A glutamate set among aromatic and aliphatic side chains marked the site on the target, NADH-quinone oxidoreductase subunit C. The starting design, a helical minibinder of 80 residues, met this surface mainly through its first two helices. All structures and effects on binding described here were computed by a predictive model, and none was measured at the bench.

Target sequence: MDGETNSPELILGSLKSQFPDVVSDALIDPRPPYMVCANVDKERIVDVCSYLKDDRQFNRLSGITSVDFLEESKFEVVYMIASYDHSVIVKLKAEVPRDESPSIDTVTTVWWNANWYEREVYEMMGIYFNGHPELTPLVLTDDMIGEYPLRKDYPEYPQTTAKYPYSDDQESVVESEYPLEEKPWPAERYYPE

Starting binder sequence: SDMQAFMVVRSVILLLSTDRDPAKEVGVRLLAKNSGVPLSEQEVSDYVEIASRSEEGIMAVIASIAKASPELERVFKENF

Computed backbone of the complex, before any changes:
């Protein structure tokens, strides 16, 4: 340790100084627990995550989620990053174009427990994680693979049914935070095998 | 296994968090599958309808499946 005490302010400043063209919209949420929030260029996600892990002792990945911004033709991958050694929490958001082959680099090289979260995001949203050691479905039944059921336009666009029409007032944006805001289940308790 | 427990927990979280009826159906089917509880198509339809009414309805669906799955009951108590 370089003798510095990590604080939200120190981490915010370090992200801005270390990654001035890569990190944007960086702020500290004014409500407890004062999370450091930032957008990160998806092409540099591994670099930013590696910095947090190796230099600032963020050795706990609490979760990875995703959001479908259908009307803006983009996805957002959200990383909840924490530490066993200090109390600062970082929320990184990486935008991914909603095109034919949405993708972002794996962070399993930074935190191995990203493995199962990335598999879940892949099967639910159809976002590919480049370099993932085994990017196969984990949670879905075989009949749902390739359907991407957390997408905002599910099930209307595989043309399998219109029985349950999707409403614009659905809370799909809330879903981007649901695994990370659920208090009873500490996601980092489980490791990939 | 740890992977099985992860899948059960994620199925519960999916069911609790989705607001869209098609996604709730996915949540019901995944919870049943990952808990080892076969459901008929009628049971799926009934559970989706119950889960769509309220959070209390979602809890009733989880409780009903847990009657046939000690694994779900244990995992739910440990994580929720």
């Amino acid at each position: 340790m370089d003798g510095e005490t990590n604080s939200p302010e120190l981490i915010l400043g370090s992200l801005k100084s270390q990654f001035p063209d890569v990190v944007s919209d960086a702020l500290i949420d004014p409500r407890p627990p004062y999370m450091v929030c930032a957008n990160v260029d998806k092409e540099r996600i591994v670099d930013v995550c590696s910095y947090l892990k190796d230099d600032r002792q963020f050795n706990r990945l609490s979760g990875i989620t995703s959001v479908d911004f259908l009307e803006e033709s983009k996805f957002e991958v959200v990383y909840m990053i924490a530490s066993y050694d200090h109390s600062v929490i970082v929320k990184l958001k990486a935008e991914v174009p909603r095109d034919e082959s949405p993708s972002i680099d794996t962070v399993t090289t930074v935190w191995w427990n990203a493995n199962w979260y990335e598999r879940e995001v892949y099967e639910m949203m159809g976002i590919y994680f480049n370099g993932h050691p085994e990017l196969t479905p984990l949670v879905l039944t075989d009949d749902m693979i390739g359907e991407y059921p957390l997408r905002k336009d599910y099930p209307e666009y595989p043309q399998t049914t219109a029985k349950y029409p999707y409403s614009d007032d659905q809370e799909s944006v809330v879903e981007s935070e649901y695994p990370l805001e659920e208090k009873p289940w500490p996601a980092e308790r489980y490791y990939p095998e | 296994s740890d992977m099985q427990a992860f899948m059960v927990v994620r199925s519960v979280i999916l069911l609790l968090s989705t607001d869209r009826d098609p996604a709730k159906e996915v949540g019901v089917r995944l919870l049943a599958k990952n808990s080892g509880v076969p459901l008929s198509e009628q049971e799926v339809s009934d559970y989706v309808e119950i889960a769509s009414r309220s959070e209390e309805g979602i809890m009733a669906v989880i409780a009903s499946i847990a009657k046939a799955s000690p694994e779900l009951e244990r995992v739910f108590k440990e994580n929720f």

That glutamate, Glu120, formed a salt bridge with binder Arg10. Each candidate was made from, and compared with, the parent, meaning the best design up to that point. Substituted residues always belong to the binder, and the partners they touch to the target.

The first candidate carried T18L, in the loop after helix 1, where threonine only grazed target Leu150. The result was a large predicted gain, and this design became the parent. Leu18 rested against Leu150 and Tyr178, and the binder resettled with its Met7 against target Trp116, Tyr117 and Glu120, while its Phe6 left the first two. The larger, nonpolar leucine probably covered a hydrophobic patch that threonine could hardly reach.

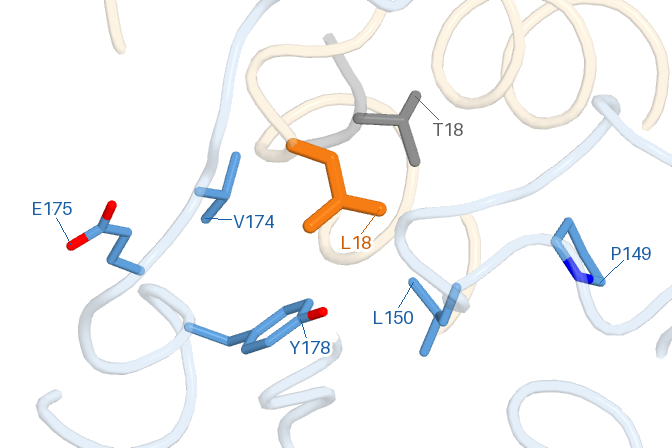
T18L beside target Leu150 and Tyr178, with the old side chain gray, the new one orange and target residues blue. Throughout, dashed lines are the polar contacts of just the one model drawn; the text follows the consensus of the predictions, so the two can differ.

E71T replaced a helix 5 glutamate that had no lasting contact with the target. Predicted binding was essentially unchanged, and the parent was kept. Threonine also stayed clear of the interface, although the binder moved and its Leu14 left target Leu180.

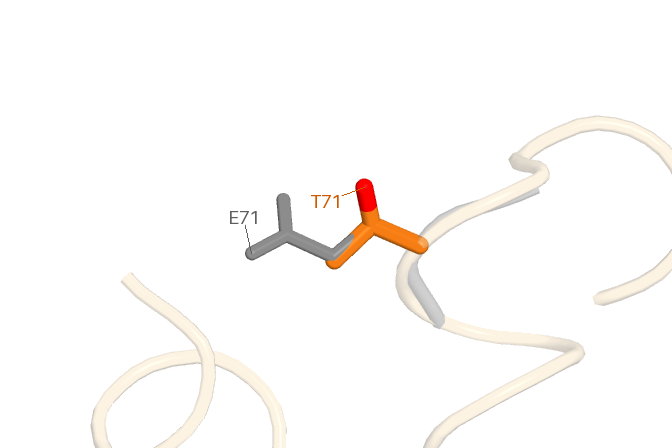
E71T, with the old binder overlaid on the new pose and no target residue near enough to draw.

P38E altered a loop proline lying away from the target. The modelled interface neither improved nor deteriorated, so the substitution was dropped. The glutamate found no partner, which probably explains why its charge mattered little.

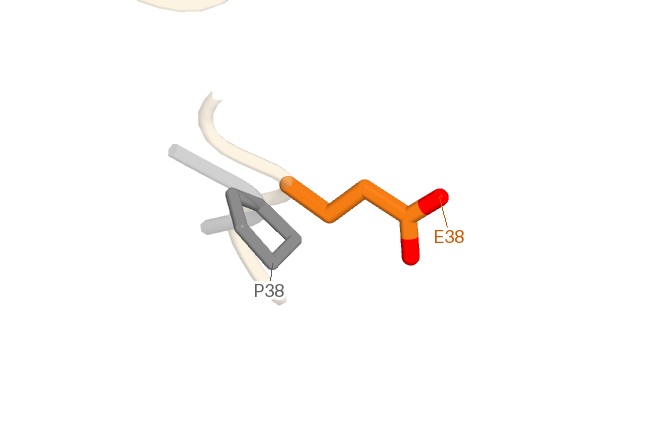
P38E, with no target residue within drawing range.

In helix 3, R53K exchanged an arginine outside the interface for another basic residue. This candidate was predicted to bind about as well as the parent, which stayed in place. Lys53 made no contact either. In the shifted pose binder Leu18 lost target Tyr178, suggesting that this contact alone did not account for the earlier gain.

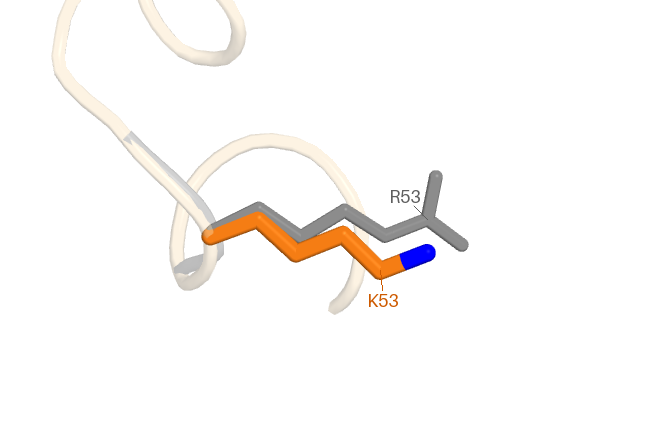
R53K, with the old binder overlaid on the new pose and no target residue nearby.

Q4D, S11T and F80Y were tested together. Gln4 had lain against target Leu138, Ser11 had hydrogen-bonded to Glu120 and touched Val139, and Phe80 had no regular partner. A large predicted loss followed. Asp4 only brushed Trp116 and Leu138, Thr11 kept the serine's contacts and added Met124, and Tyr80 remained free. The binder shifted, losing contacts with target Pro179, Leu180 and Tyr190. Crowding by the extra methyl group or poorer packing at position 4 could have been responsible.

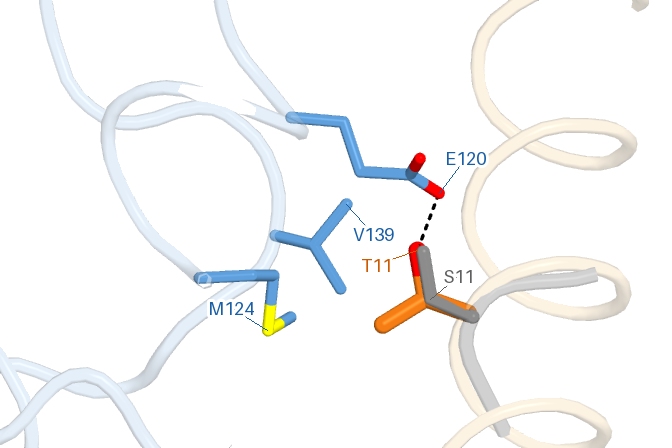
S11T near target Glu120, Met124 and Val139, with the old binder overlaid on the new pose.

Another candidate combined R10D, L14K and R20N. Besides its salt bridge, Arg10 had bonded to the target backbone at Ile64 and touched Tyr117 and Leu180. Leu14 had contacted Leu150 and Leu180, while Arg20 had touched Lys152 and bonded to the Tyr154 backbone. The prediction showed little net change, and the parent was retained. Asp10 placed a like charge near Glu120, but Lys14 now supplied the salt bridge, and Asn20 preserved the backbone hydrogen bond. The lysine, one helical turn along, may have compensated for the missing arginine.

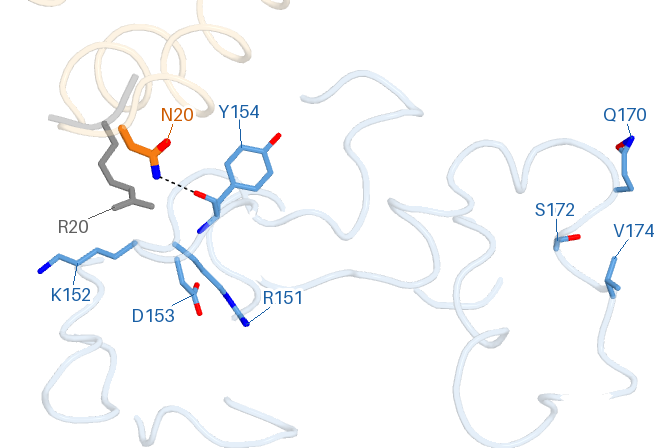
R20N among target residues including Arg151, Lys152 and Tyr154.

Q4I, L15K and N79K changed the glutamine next to target Leu138, a leucine nestled against Met124, Pro149 and Leu150, and an asparagine hydrogen-bonded to Tyr190. This was a much poorer predicted binder. Ile4 touched Trp116 and Leu138, but Lys15 lost Pro149, and Lys79 lay against Tyr190 without the hydrogen bond. Placing a charge in the hydrophobic surroundings of position 15 was a plausible cause, though it was not tested alone.

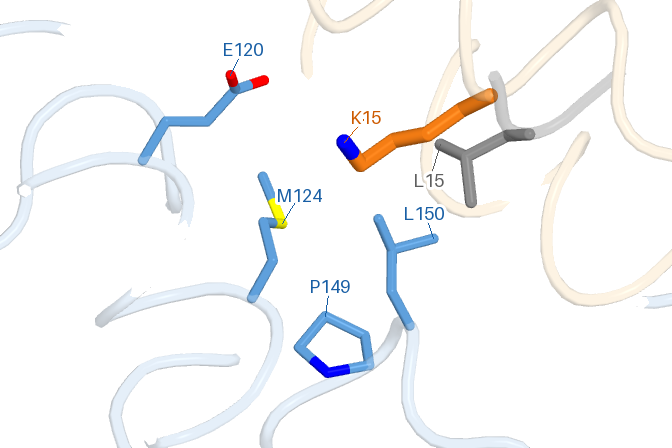
L15K with target Glu120, Met124, Pro149 and Leu150.

F6L, L14S and V26I affected three nonpolar residues: Phe6 on target Pro186 and Tyr190, Leu14 on Leu150 and Leu180, and Val26 on Met144, Pro149 and Tyr154. The modelled interface deteriorated. Leu6 had no consistent partner, Ser14 traded Leu180 for Trp185, and Ile26 lost Pro149 as the binder moved. Thinner hydrophobic packing at several places probably contributed.

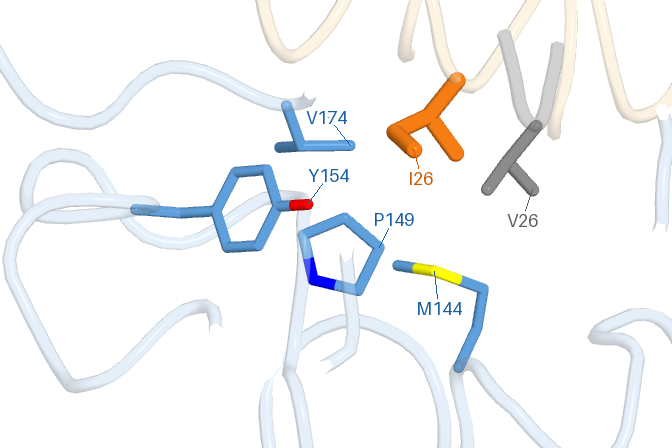
V26I facing target Met144, Pro149 and Tyr154.

L14F enlarged the leucine that lay against target Leu150 and Leu180. There was no clear predicted gain or loss, and it was not carried forward. The ring kept both partners and reached Thr65 and Glu120, while binder Leu15 lost target Met124. Position 14 seemed to accommodate extra bulk without profiting from it.

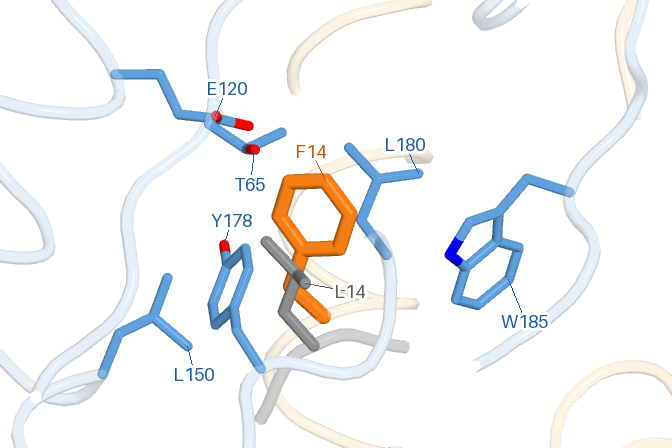
L14F surrounded by target Thr65, Glu120, Leu150 and Leu180.

E78K reversed the charge of a helix 5 residue that skimmed target Arg189 and Tyr190. Predicted binding held level, leaving the parent as it was. Lys78 made no persistent contact, so the glutamate's proximity to Arg189 had probably been worth little.

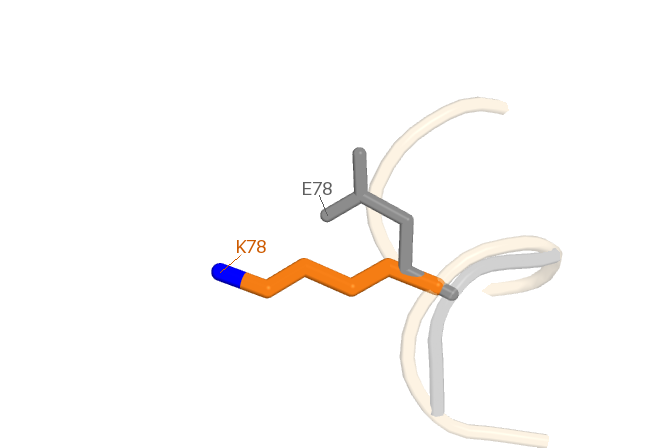
E78K, with the old binder overlaid on the new pose and no target residue close enough to show.

V8T, S11T and R20W came as a set. Val8 had touched target Val139, Ser11 had engaged Glu120 and Val139, and Arg20 had met Lys152 and the Tyr154 backbone. The modelled interface deteriorated sharply. Both threonines kept the old contacts, with Thr11 again adding Met124. Trp20 lay against Tyr154, Pro155 and Gln159 but made no backbone hydrogen bond, and the pose changed. Losing that bond, which asparagine had preserved, or branching at position 11 might explain the result.

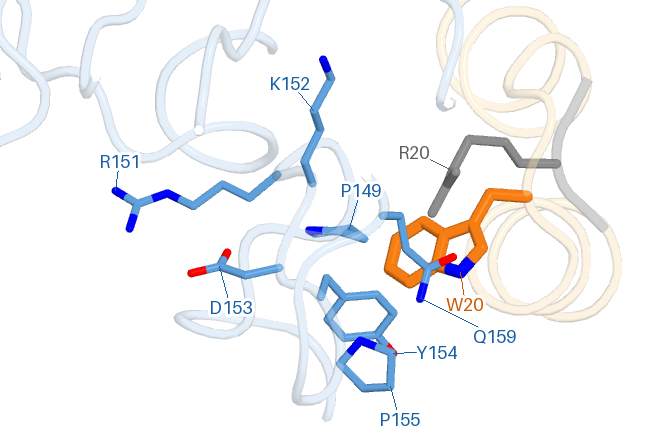
R20W near target Lys152, Tyr154, Pro155 and Gln159.

S11I, D21K and N79M replaced the serine bonded to target Glu120, an aspartate with no partner, and the asparagine bonded to Tyr190. The predicted loss was large. Ile11 pressed against Glu120, Met124 and Val139 with no hydroxyl to offer, and neither Lys21 nor Met79 engaged the target. Every candidate with a β-branched residue at position 11 had fared much worse, which suggested a tight space there, although other substitutions were always present.

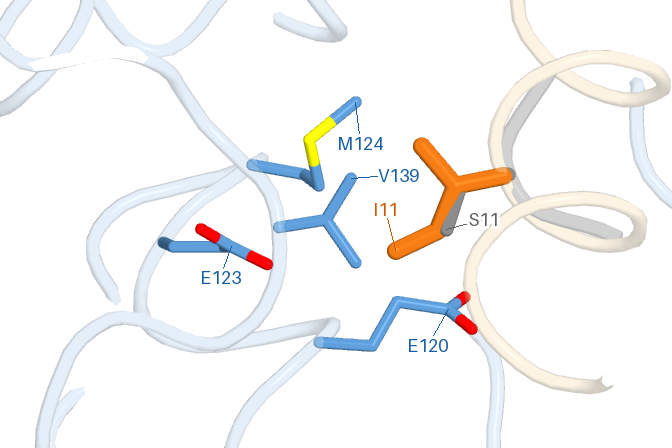
S11I beside target Glu120, Met124 and Val139, with the old binder overlaid on the new pose.

N34Y, I50E and E71T fell in helices 2, 3 and 5, all at residues lacking stable target contacts. The candidate was a better predicted binder and became the parent, with all three substitutions. Tyr34 lay against target Val139 and hydrogen-bonded to its backbone, and binder Arg20 gained a bond to the backbone of target Leu150. Glu50 and Thr71 remained outside the interface. Since E71T alone had been neutral, the tyrosine's longer reach was the likeliest explanation, though I50E could not be excluded.

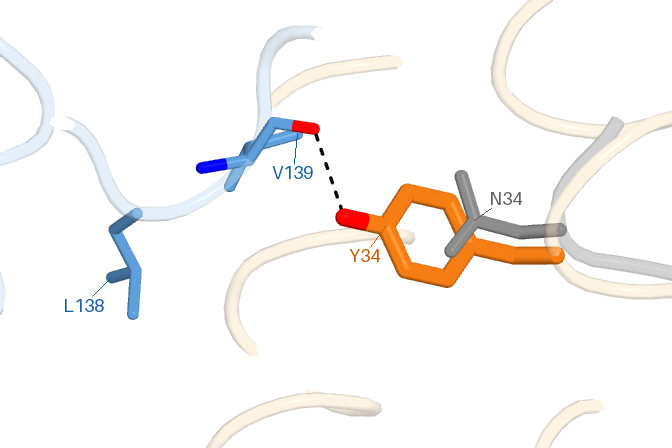
N34Y next to target Leu138 and Val139.

F6P, V8F and L15R all lay in helix 1, where Phe6 had touched target Tyr190, Val8 had touched Val139, and Leu15 had sat against Met124, Pro149 and Leu150. This combination produced a large predicted loss. The binder could not be placed reliably, so contacts offered no explanation. On general grounds, proline could have disrupted the helix, phenylalanine could have crowded the interface, and arginine would have suited the nonpolar patch poorly.

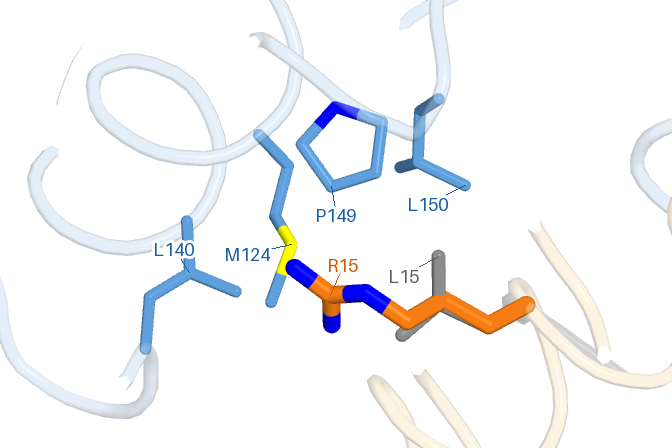
L15R, with the variant overlaid on the parent's pose near target Met124, Leu140, Pro149 and Leu150.

Y34I exchanged only the tyrosine that touched target Val139 and bonded to its backbone. It yielded a poorer predicted binder. Ile34 scarcely reached Val139 and made no hydrogen bond, while binder Leu14 and Arg20 lost their contacts with target Leu150. This single substitution supported a contribution from the tyrosine itself, probably through its combination of a long ring and a hydroxyl.

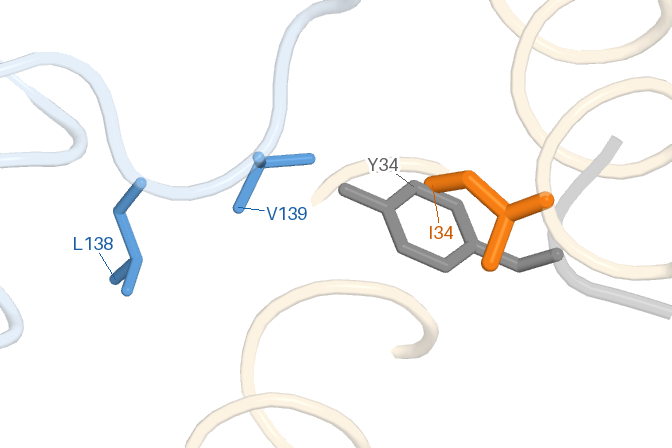
Y34I alongside target Leu138 and Val139.

F6A, S17K and A23L altered residues that had respectively touched target Tyr190, touched Pro179, and grazed Pro149 and Tyr154. The modelled interface deteriorated greatly. Ala6 and Lys17 lacked partners, Leu23 met Pro149 and Tyr157, and in the displaced pose binder Arg10 no longer packed against target Glu120. Every replacement of Phe6 had accompanied a loss, but none was isolated, and its Tyr190 contact had also lapsed in neutral candidates.

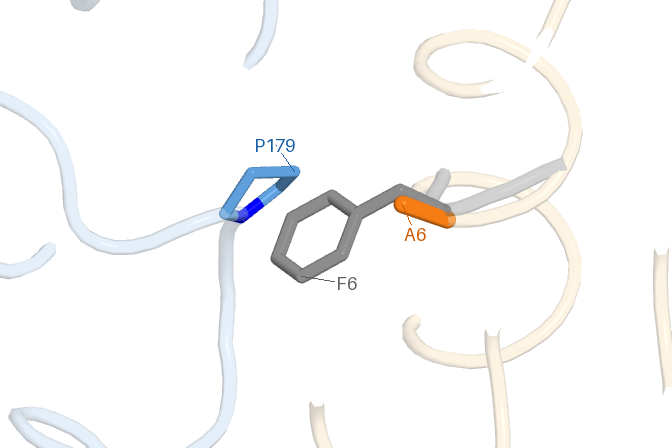
F6A with target Pro179, the old binder overlaid on the new pose.

V75A shortened a helix 5 valine in marginal contact with target Tyr190. The change made no appreciable difference to predicted binding and was not adopted. Ala75 lost that contact, which presumably had contributed little.

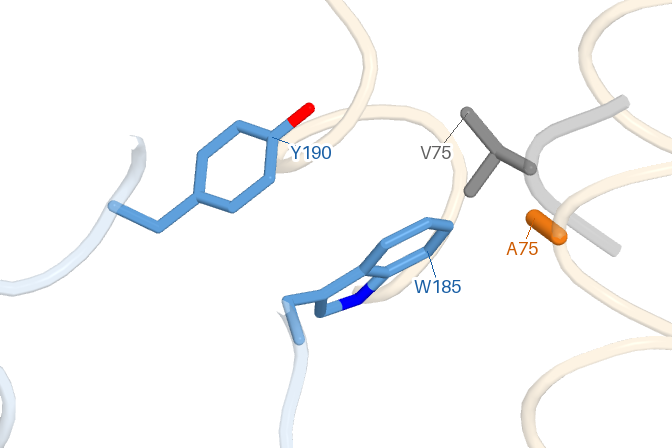
V75A with target Trp185 and Tyr190.

The best design overall carried T18L, N34Y, I50E and E71T. It was a far better predicted binder than the starting design, and its interface was modelled with confidence.

Final binder sequence: SDMQAFMVVRSVILLLSLDRDPAKEVGVRLLAKYSGVPLSEQEVSDYVEEASRSEEGIMAVIASIAKASPTLERVFKENF

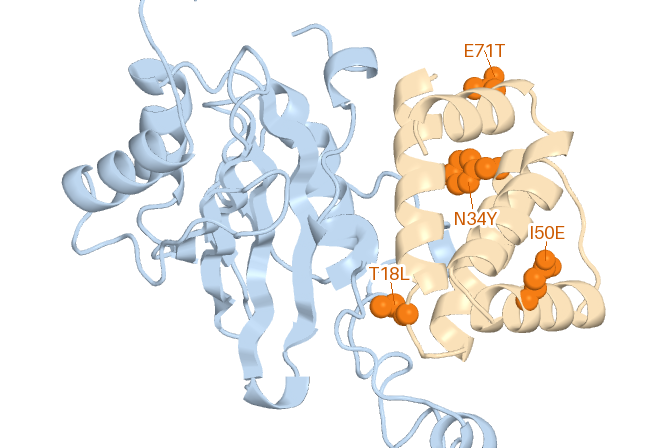
The whole final complex, with the target pale blue, the binder pale orange and side chains that differ from the start as orange spheres.

Taken together, the predictions favored hydrophobic packing around a polar center at target Glu120. The clearest preferences were for leucine at binder position 18, against target Leu150 and Tyr178, and tyrosine at position 34, reaching the backbone of target Val139. Combined substitutions pointed more tentatively to a small serine at position 11, a nonpolar leucine at 15 and an aromatic ring at 6. They also suggested keeping a positive charge near Glu120, supplied by binder Arg10 in the best design, and hydrogen-bonding side chains at binder positions 20 and 79. Binder Pro22, Val26 and Leu30 completed the nonpolar face along helix 2.

The predictions disfavored candidates with a charge at position 15, β-branching at 11, or a replacement for the ring at 6 or 34. Extra bulk at position 14 brought no predicted benefit, nor did single substitutions at the peripheral positions 38, 53, 71, 75 and 78.